The target is a glutaredoxin family protein from the Bacillus cereus group. The site is a largely acidic surface formed by two loop stretches and the helices beside them.

Target sequence: MKTVIVYTKNNCPECEKVKFNLQWLPPEVKESHTFEYRNIDENKTHAEDLDDMGYSSVPVTFIEGEEEERVVGFQMGELQDLFGI

Starting antibody Fv: VH: QVQLVQSGAEVKKPGASVKVSCKAFGYTFTDDTIHWVRQAPGQGLEWVGWILPDTGRTRYAQKFQGRVTMTRDTSISTAYMELSRLRSDDTAVYYCARQEKGSTPYFESWGQGTMVTVSS VL: DIQMTQSPSSVSASVGDRVTIACQASQYIDMSFNWYQQRPGKAPQLLIYKVSTLESGVPSRFSGSGSGTDFTLTINSLQPEDFATYYCQQRYFKTATFGGGTKLEIK

The two are predicted to dock like this:
């Protein structure tokens, strides 16, 4: 079971596109992953963590432990690549 | 303390392959990303790619795609970079470098370098 | 791949001088930007990360600034140990790319 981390913020159309595409992943992928949404407006620690990665904007998506494969913004092909699909 | 120890210098002919090793000490090998960077004599740093030792997942610079293979052996905490179809312009010092996994986006520790010379 | 254009390629300066080195990314890279110092015959060492944060043990005469695509390393009051080659690096998106380097030589 792997955790997918998505950094988001309030009023973020690109974040909503990421969330929507993650909901439509194949069932076998969804069943093998948990999804954690980290809203930087709701928790300053999330904003600080994102800043430490060198980012001031969202969304940023990655599988915990595979941060090098992180996807910046909404990029459908890159999101699919995270899951090998 | 953290230390990356690389294999010794290599002399190769054009068309051959070379495999450089990088043994890690002082941390849990599978926790961190290993990058490979080369430097031709008198030239700048050139990123070759990275490997995630936990999973074996890799990503290569476009220039090296199809000629480089990065692997690891977690039982001996060692990463490898193999470069095939060598040309004279592959002559360089090859470094391995450690990046702490997570939100730390820089190369904290570097190996001592391995000189690879390609000549006829 | 994101290209990093570093200038100048070399600079000749005296102890006590102020030197500025520039680096430009071929696309927006936010704050995902680092500086390394390399002495002859040695592996590079981290100098500055996240644009302006000095690595532990780096003297305060070093400073970094910039964001997005344009970045600057400044060395105030050069010391003998500062004569080395400096490299910028991006870490924005899955890859790493270095600038071509700036060799800082004693005048």
């Amino acid at each position: 079971m792997k955790t997918v981390i998505v950094y988001t913020k309030n009023n973020c159309p690109e974040c909503e596109k990421v969330k929507f595409n993650l909901q439509w992943l194949p069932p076998e992928v969804k069943e093998s992953h948990t999804f954690e949404y980290r809203n930087i407006d709701e928790n300053k620690t999330h904003a600080e963590d994102l800043d430490d990665m060198g980012y001031s904007s969202v969304p940023v998506t990655f599988i915990e432990g595979e941060e090098e494969e992180r996807v910046v913004g909404f990029q459908m092909g890159e999101l699919q690549d995270l899951f090998g699909i | 303390q953290v230390q990356l120890v690389q294999s010794g210098a290599e002399v190769k002919k054009p068309g051959a392959s070379v495999k450089v090793s990088c043994k890690a000490f002082g941390y849990t090998f599978t926790d961190d990303t290993i990058h490979w960077v080369r430097q031709a004599p008198g030239q700048g740093l050139e990123w070759v790619g990275w490997i995630l030792p936990d999973t074996g997942r890799t990503r290569y610079a476009q220039k090296f795609q199809g000629r480089v293979t990065m692997t690891r052996d977690t039982s001996i905490s060692t990463a490898y970079m193999e470069l095939s179809r060598l040309r004279s312009d592959d002559t360089a010092v090859y470094y391995c470098a450690r990046q702490e996994k997570g939100s730390t986006p820089y190369f904290e520790s570097w190996g001592q370098g391995t000189m690879v010379t390609v000549s006829s | 791949d994101i290209q990093m254009t570093q200038s100048p390629s070399s600079v000749s300066a005296s102890v006590g001088d102020r030197v500025t080195i520039a680096c430009q990314a071929s696309q927006y890279i936010d704050m995902s930007f680092n500086w390394y110092q390399q002495r002859p015959g040695k592996a590079p060492q981290l100098l500055i990360y996240k644009v302006s944060t000095l690595e532990s043990g780096v003297p305060s005469r070093f400073s970094g600034s910039g964001s997005g695509t344009d970045f600057t390393l400044t060395i105030n009051s050069l010391q003998p140990e500062d004569f080395a080659t400096y490299y910028c690096q991006q870490r924005y998106f899955k890859t790493a790319t270095f600038g071509g380097g700036t060799k800082l030589e004693i005048k």

One side of the site runs from D51 to S57 and the other from G65 to V72, with E78 nearby. Target residues have no prefix, while H: and L: mark the binder's heavy and light chains, each numbered sequentially. All structures and binding effects here are computed predictions, not measurements.

## Variant 1: L:30

The mutation is D to P at position L:30 in CDR-L1. The aspartate rests against Y55 and S56, hydrogen bonding to both the backbone and side chain of S56. The result is a large loss in predicted affinity, with no reliable pose. Proline cannot make those side-chain bonds and may also distort the loop.

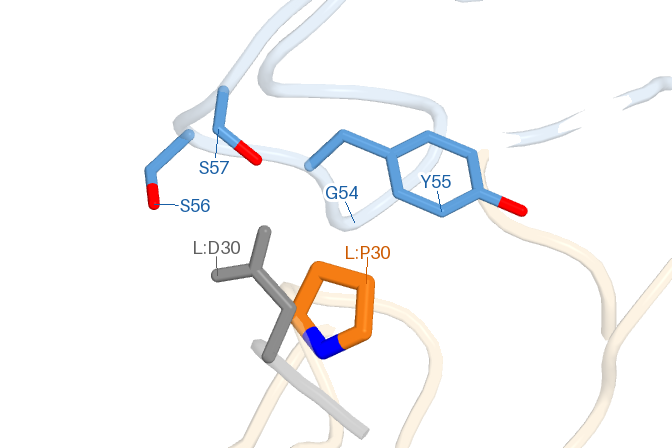
D to P at L:30, overlaid on the incumbent's pose near Y55 and S56, with the old side chain gray, the new one orange and target residues blue. These views use one predicted model apiece and draw its polar contacts as dashes; a bond that most other predictions lack is treated as absent in the text.

## Variant 2: H:57 and L:30

This pairs R to H at position H:57, in CDR-H2, with D to R at position L:30. H:R57 forms salt bridges with E66 and E69, while L:D30 holds S56. The change seems to hurt predicted binding badly. No dependable pose emerges, and disruption at either contact could be responsible.

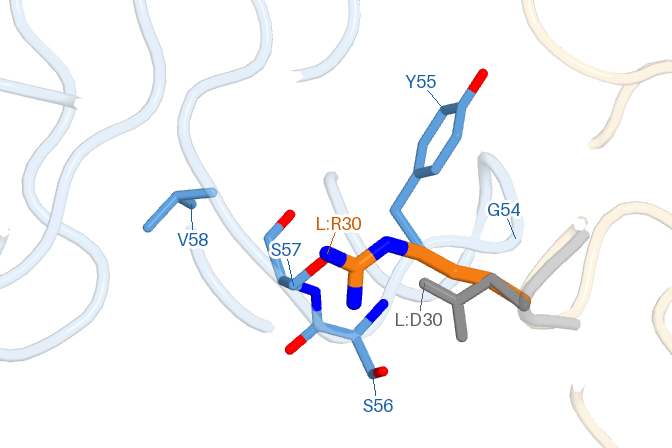
D to R at L:30, overlaid on the incumbent's pose beside target residues G54 to V58.

## Variant 3: H:101 and L:32

Here K to G at position H:101, in CDR-H3, joins S to F at position L:32. The lysine touches G65, and the serine hydrogen bonds twice to the G54 backbone. This variant is predicted to perform far worse than the incumbent. Its placement is uncertain. Phenylalanine may crowd G54, or glycine may loosen CDR-H3.

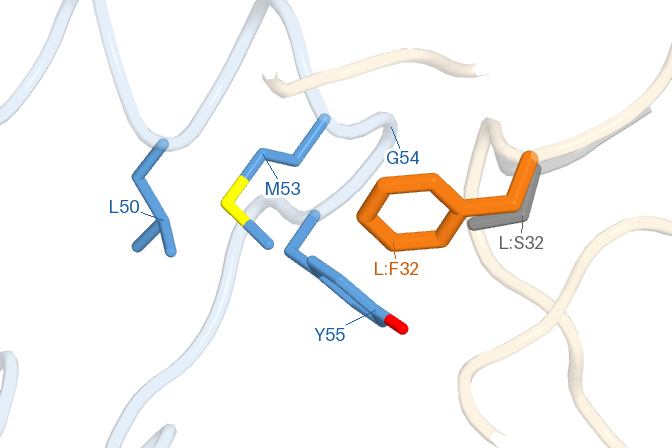
S to F at L:32, overlaid on the incumbent's pose near M53, G54 and Y55.

## Variant 4: H:101 and L:93

The mutations are K to Y at position H:101, next to G65, and F to R at position L:93, whose ring in CDR-L3 lies against R70 and V72. Predicted affinity falls steeply, and the pose is unresolved. A positive charge beside R70 and nonpolar V72 looks unfavorable, though the tyrosine may contribute too.

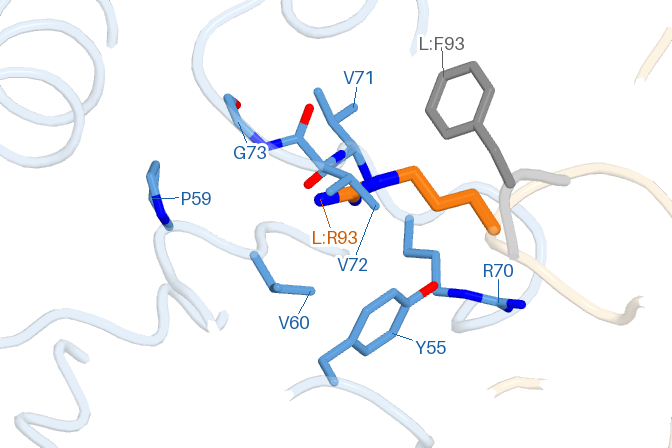
F to R at L:93, overlaid on the incumbent's pose near R70 and V72.

## Variant 5: L:30

D to S at position L:30 puts a smaller, neutral polar group where aspartate bonds to S56. This seems to hurt modelled binding severely, leaving no trustworthy pose. Since serine lacks proline's backbone restrictions, the two results suggest that the carboxylate itself matters.

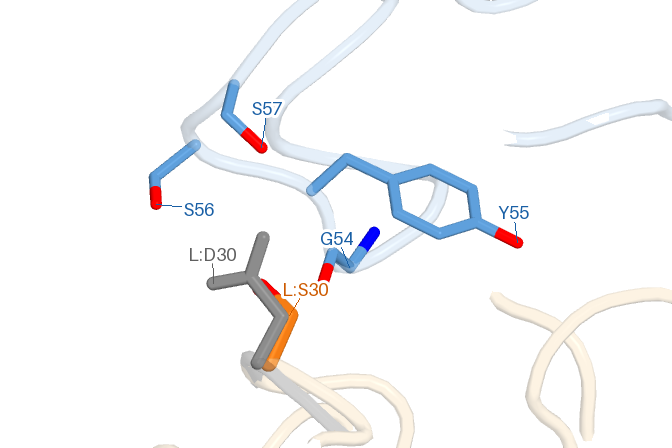
D to S at L:30, overlaid on the incumbent's pose near S56 and S57.

## Variant 6: H:57 and L:91

R to T at position H:57 comes with R to S at position L:91. The first arginine pairs with E66 and E69. The second pairs with E68 and bonds through its backbone to R70, despite their like charges. The variant is expected to perform worse than the incumbent. There is no firm pose, but removing two positive charges facing glutamates is a plausible cost.

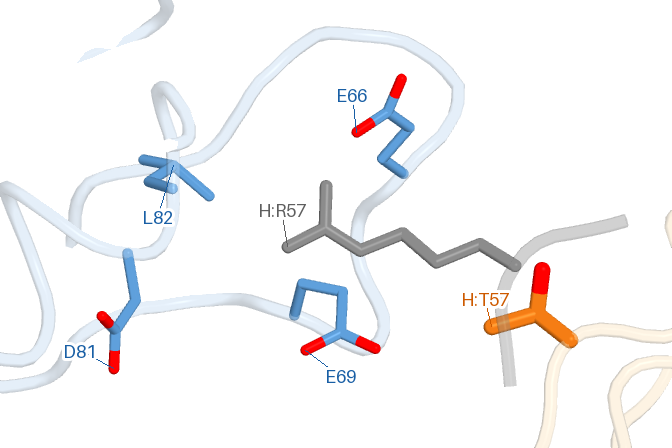
R to T at H:57, shown with E66 and E69.

## Variant 7: H:57 and L:94

This combines R to Y at position H:57 with K to A at position L:94. Both original residues form salt bridges to E69, with the arginine also reaching E66 and the lysine E78. Computed affinity drops sharply. No convincing pose is found, and lost charge pairing is again a likely cause, at either position or both.

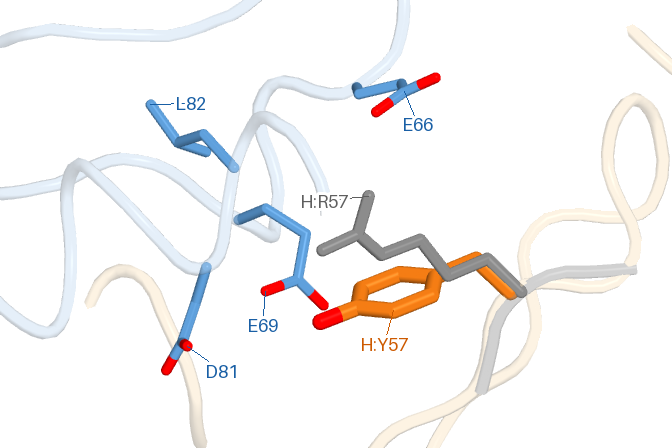
R to Y at H:57, overlaid on the incumbent's pose near E66 and E69.

## Variant 8: H:52 and H:102

The mutations are L to N at position H:52, in CDR-H2, and G to R at position H:102, in CDR-H3. The leucine sits against E66 and E68, and the glycine just grazes E67. The change seems to help predicted binding, and both mutations carry forward.

H:N52 hydrogen bonds to the G65 backbone, while H:R102 makes only marginal contact with E67 in this model. An amide probably suits this polar loop better than leucine, and arginine adds complementary charge, but their contributions cannot be separated.

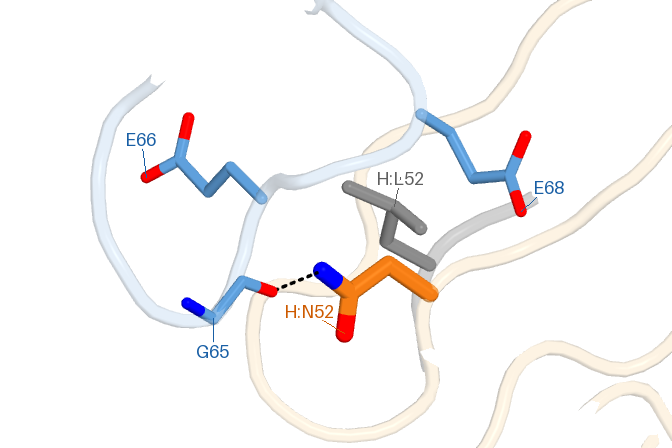
L to N at H:52, shown with G65, E66 and E68.

## Variant 9: L:28 and L:31

In CDR-L1, Y to Q at position L:28 accompanies M to L at position L:31. The tyrosine skims S56, and the methionine touches G54 and shares a backbone hydrogen bond with it. This variant is predicted to perform far better than the incumbent and replaces it.

L:L31 keeps both G54 interactions, and L:Q28 has no persistent contact. Elsewhere, H:N52 gains packing against E68 and H:S103 against E67, L:K50 shifts its packing from D51 to D52, and L:Y92 loses a backbone bond to R70. The binder may settle differently, but these contacts do not clearly explain so large a gain.

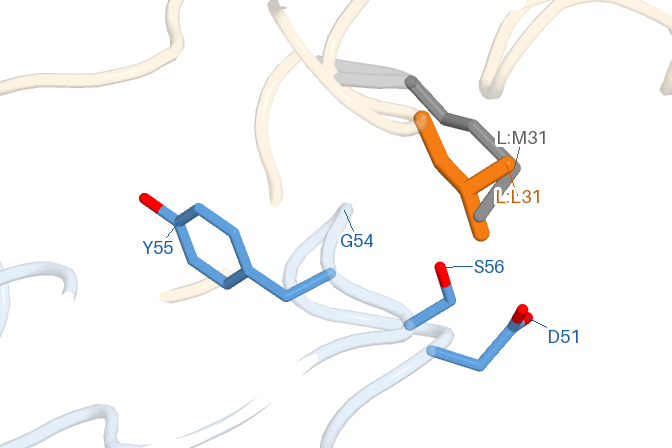
M to L at L:31, shown with D51, G54, Y55 and S56.

## Variant 10: H:104 and L:31

Next are T to P at position H:104, which lightly brushes D52, and L to Y at position L:31, which sits on G54. The outcome is a large loss in predicted affinity, without a credible pose. Tyrosine may be too bulky here, or proline may reshape CDR-H3.

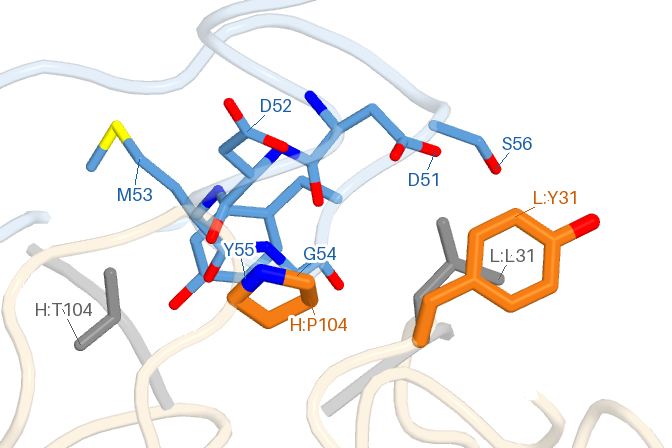
L to Y at L:31 and T to P at H:104, overlaid on the incumbent's pose along target residues D51 to S56.

## Variant 11: H:102

The mutation is R to H at position H:102. In the current incumbent's model, this arginine is well engaged: it packs and forms salt bridges with E67 and E68, and hydrogen bonds to G65 and R70. The change seems to hurt predicted binding greatly.

Histidine contacts only E68, through packing and a hydrogen bond. H:P105 picks up G54, and L:K50 loses its packing against D52. Shorter and mostly neutral, histidine probably cannot span the acidic pair.

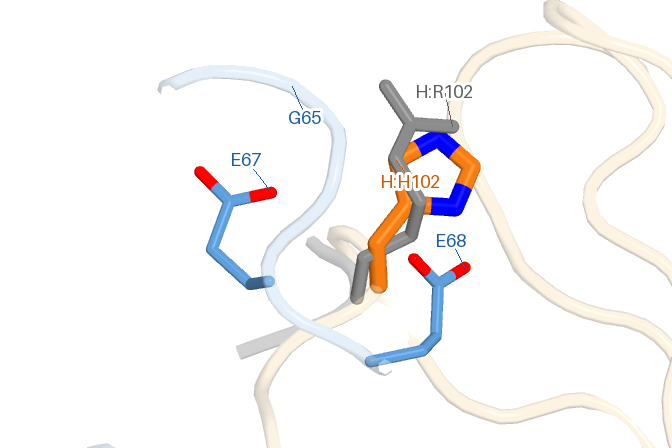
R to H at H:102, shown with G65, E67 and E68.

## Variant 12: H:103

S to D at position H:103 alters a small residue nestled against M53 and E67. The variant is predicted to perform far worse than the incumbent. It has no settled pose, but repulsion between the new carboxylate and nearby E67 and D52 is a reasonable explanation.

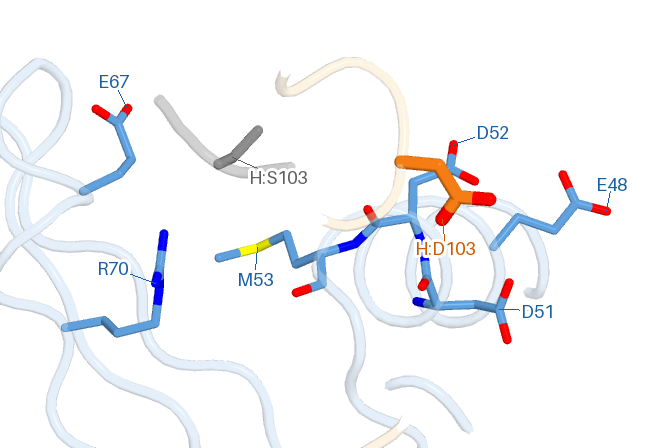
S to D at H:103, overlaid on the incumbent's pose near D52, M53 and E67.

## Variant 13: H:106 and L:32

This joins Y to R at position H:106, which has no lasting target contact, with S to A at position L:32, which bonds twice to G54. Predicted affinity declines.

Alanine retains only the backbone-to-backbone bond, and H:R106 stays unengaged. H:T104 gains a bond to the D52 backbone, but H:R102 loses its G65 bond and its hold on E68. Either the missing hydroxyl or a shift in CDR-H3 could explain the loss.

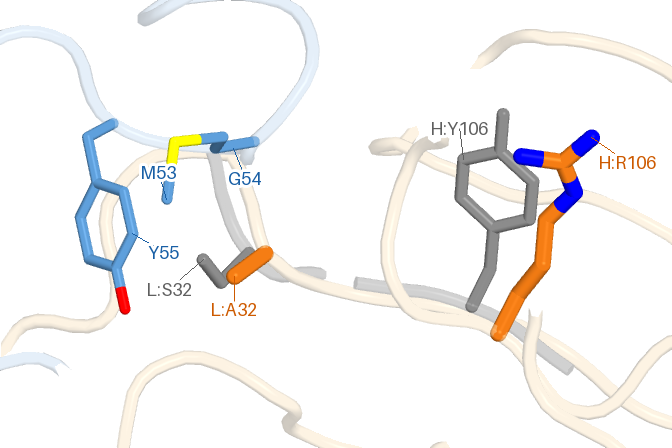
S to A at L:32 and Y to R at H:106, shown with M53, G54 and Y55.

## Variant 14: L:30 and L:94

D to K at position L:30 is paired with K to G at position L:94. In the incumbent, L:D30 bonds to S56 and S57, while L:K94 bonds to the E69 and R70 backbones and pairs with E78. The change seems to hurt computed binding badly.

The binder adopts a different pose, with L:K30 at E67 and E68 and L:G94 bonded to the D52 backbone. This suggests that one or both original residues help set its orientation.

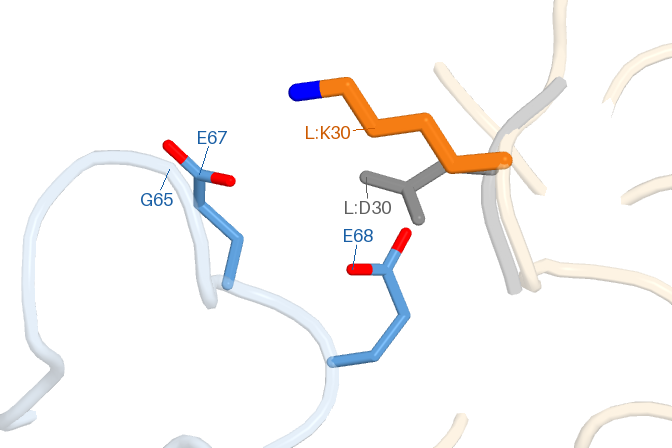
D to K at L:30 near G65, E67 and E68, with the incumbent overlaid on the new pose.

## Variant 15: L:94

K to W at position L:94 changes only the lysine that links E69, R70 and E78. This variant is expected to perform far worse than the incumbent, and it cannot be placed reliably. Losing the charged amine, adding a bulky ring, or both may be responsible.

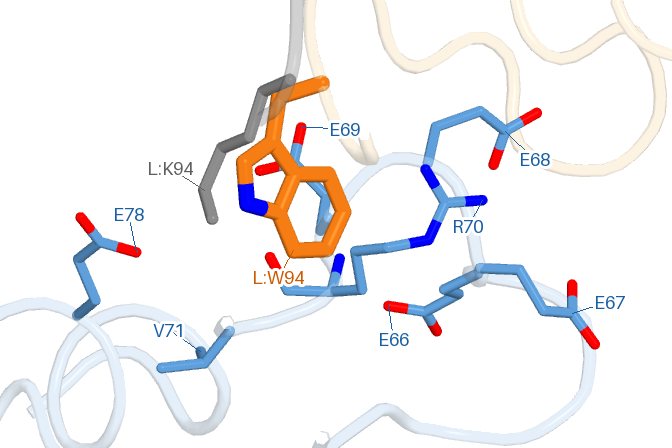
K to W at L:94, overlaid on the incumbent's pose near E69, R70 and E78.

## Variant 16: H:57

The mutation is R to K at position H:57, where the incumbent's arginine lies against E69 and forms a salt bridge with it. Predicted affinity rises, and the lysine is kept.

H:K57 still touches E69 but without the salt bridge, and H:R102 loses its bridge to E68. The contacts therefore do not account for the gain.

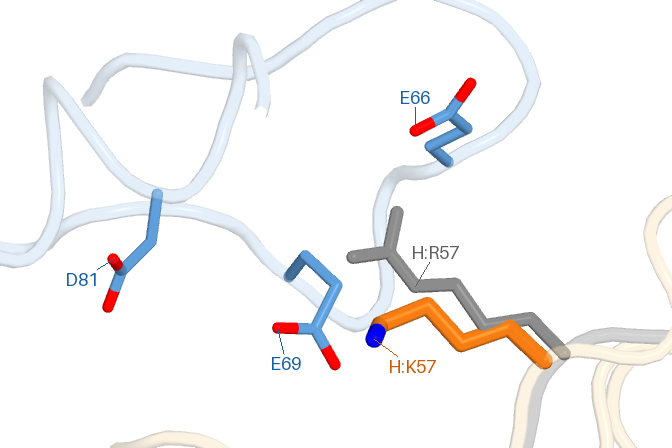
R to K at H:57, shown with E66, E69 and D81.

## The resulting design

Variant 16 is the best overall, with a confidently modelled interface and far better predicted binding than the start. It carries H:N52, H:K57, H:R102, L:Q28 and L:L31.

Final sequence: VH: QVQLVQSGAEVKKPGASVKVSCKAFGYTFTDDTIHWVRQAPGQGLEWVGWINPDTGKTRYAQKFQGRVTMTRDTSISTAYMELSRLRSDDTAVYYCARQEKRSTPYFESWGQGTMVTVSS VL: DIQMTQSPSSVSASVGDRVTIACQASQQIDLSFNWYQQRPGKAPQLLIYKVSTLESGVPSRFSGSGSGTDFTLTINSLQPEDFATYYCQQRYFKTATFGGGTKLEIK

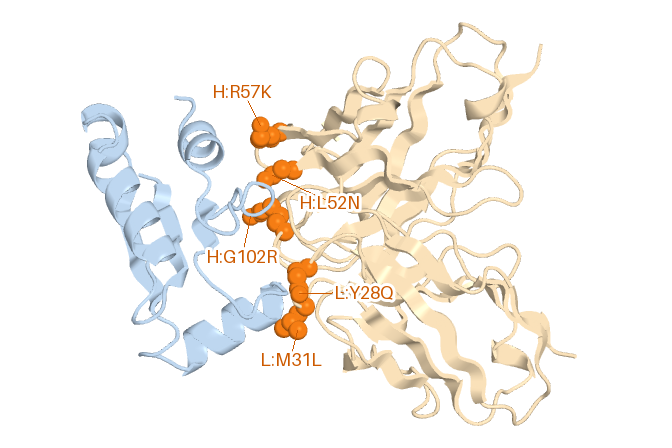
The final complex, with the target pale blue, the binder pale orange and side chains that differ from the start as orange spheres.

Around the glutamate-rich loop, the predictions favor long, positive side chains: H:R102 for E67, H:R59 for E69 and L:K94 for nearby E78. At H:57, lysine is preferred to arginine. Polar H:T33 and H:N52 hydrogen bond to E68, while aromatics supply packing, H:W50 against E68 and E69, and L:Y92 and L:F93 against V72.

Across the site, the models favor close hydrogen bonding, with aspartate at L:30 for S56 and S57, and leucine at L:31 and serine at L:32 against the G54 backbone. L:K50 pairs with D51 and D52, and compact H:S103 and H:P105 cover M53.

The clearest things to avoid are replacing L:D30, histidine at H:102, tryptophan at L:94 and an acid at H:103. Large aromatics beside G54 also look unfavorable, though that evidence comes only from paired mutations.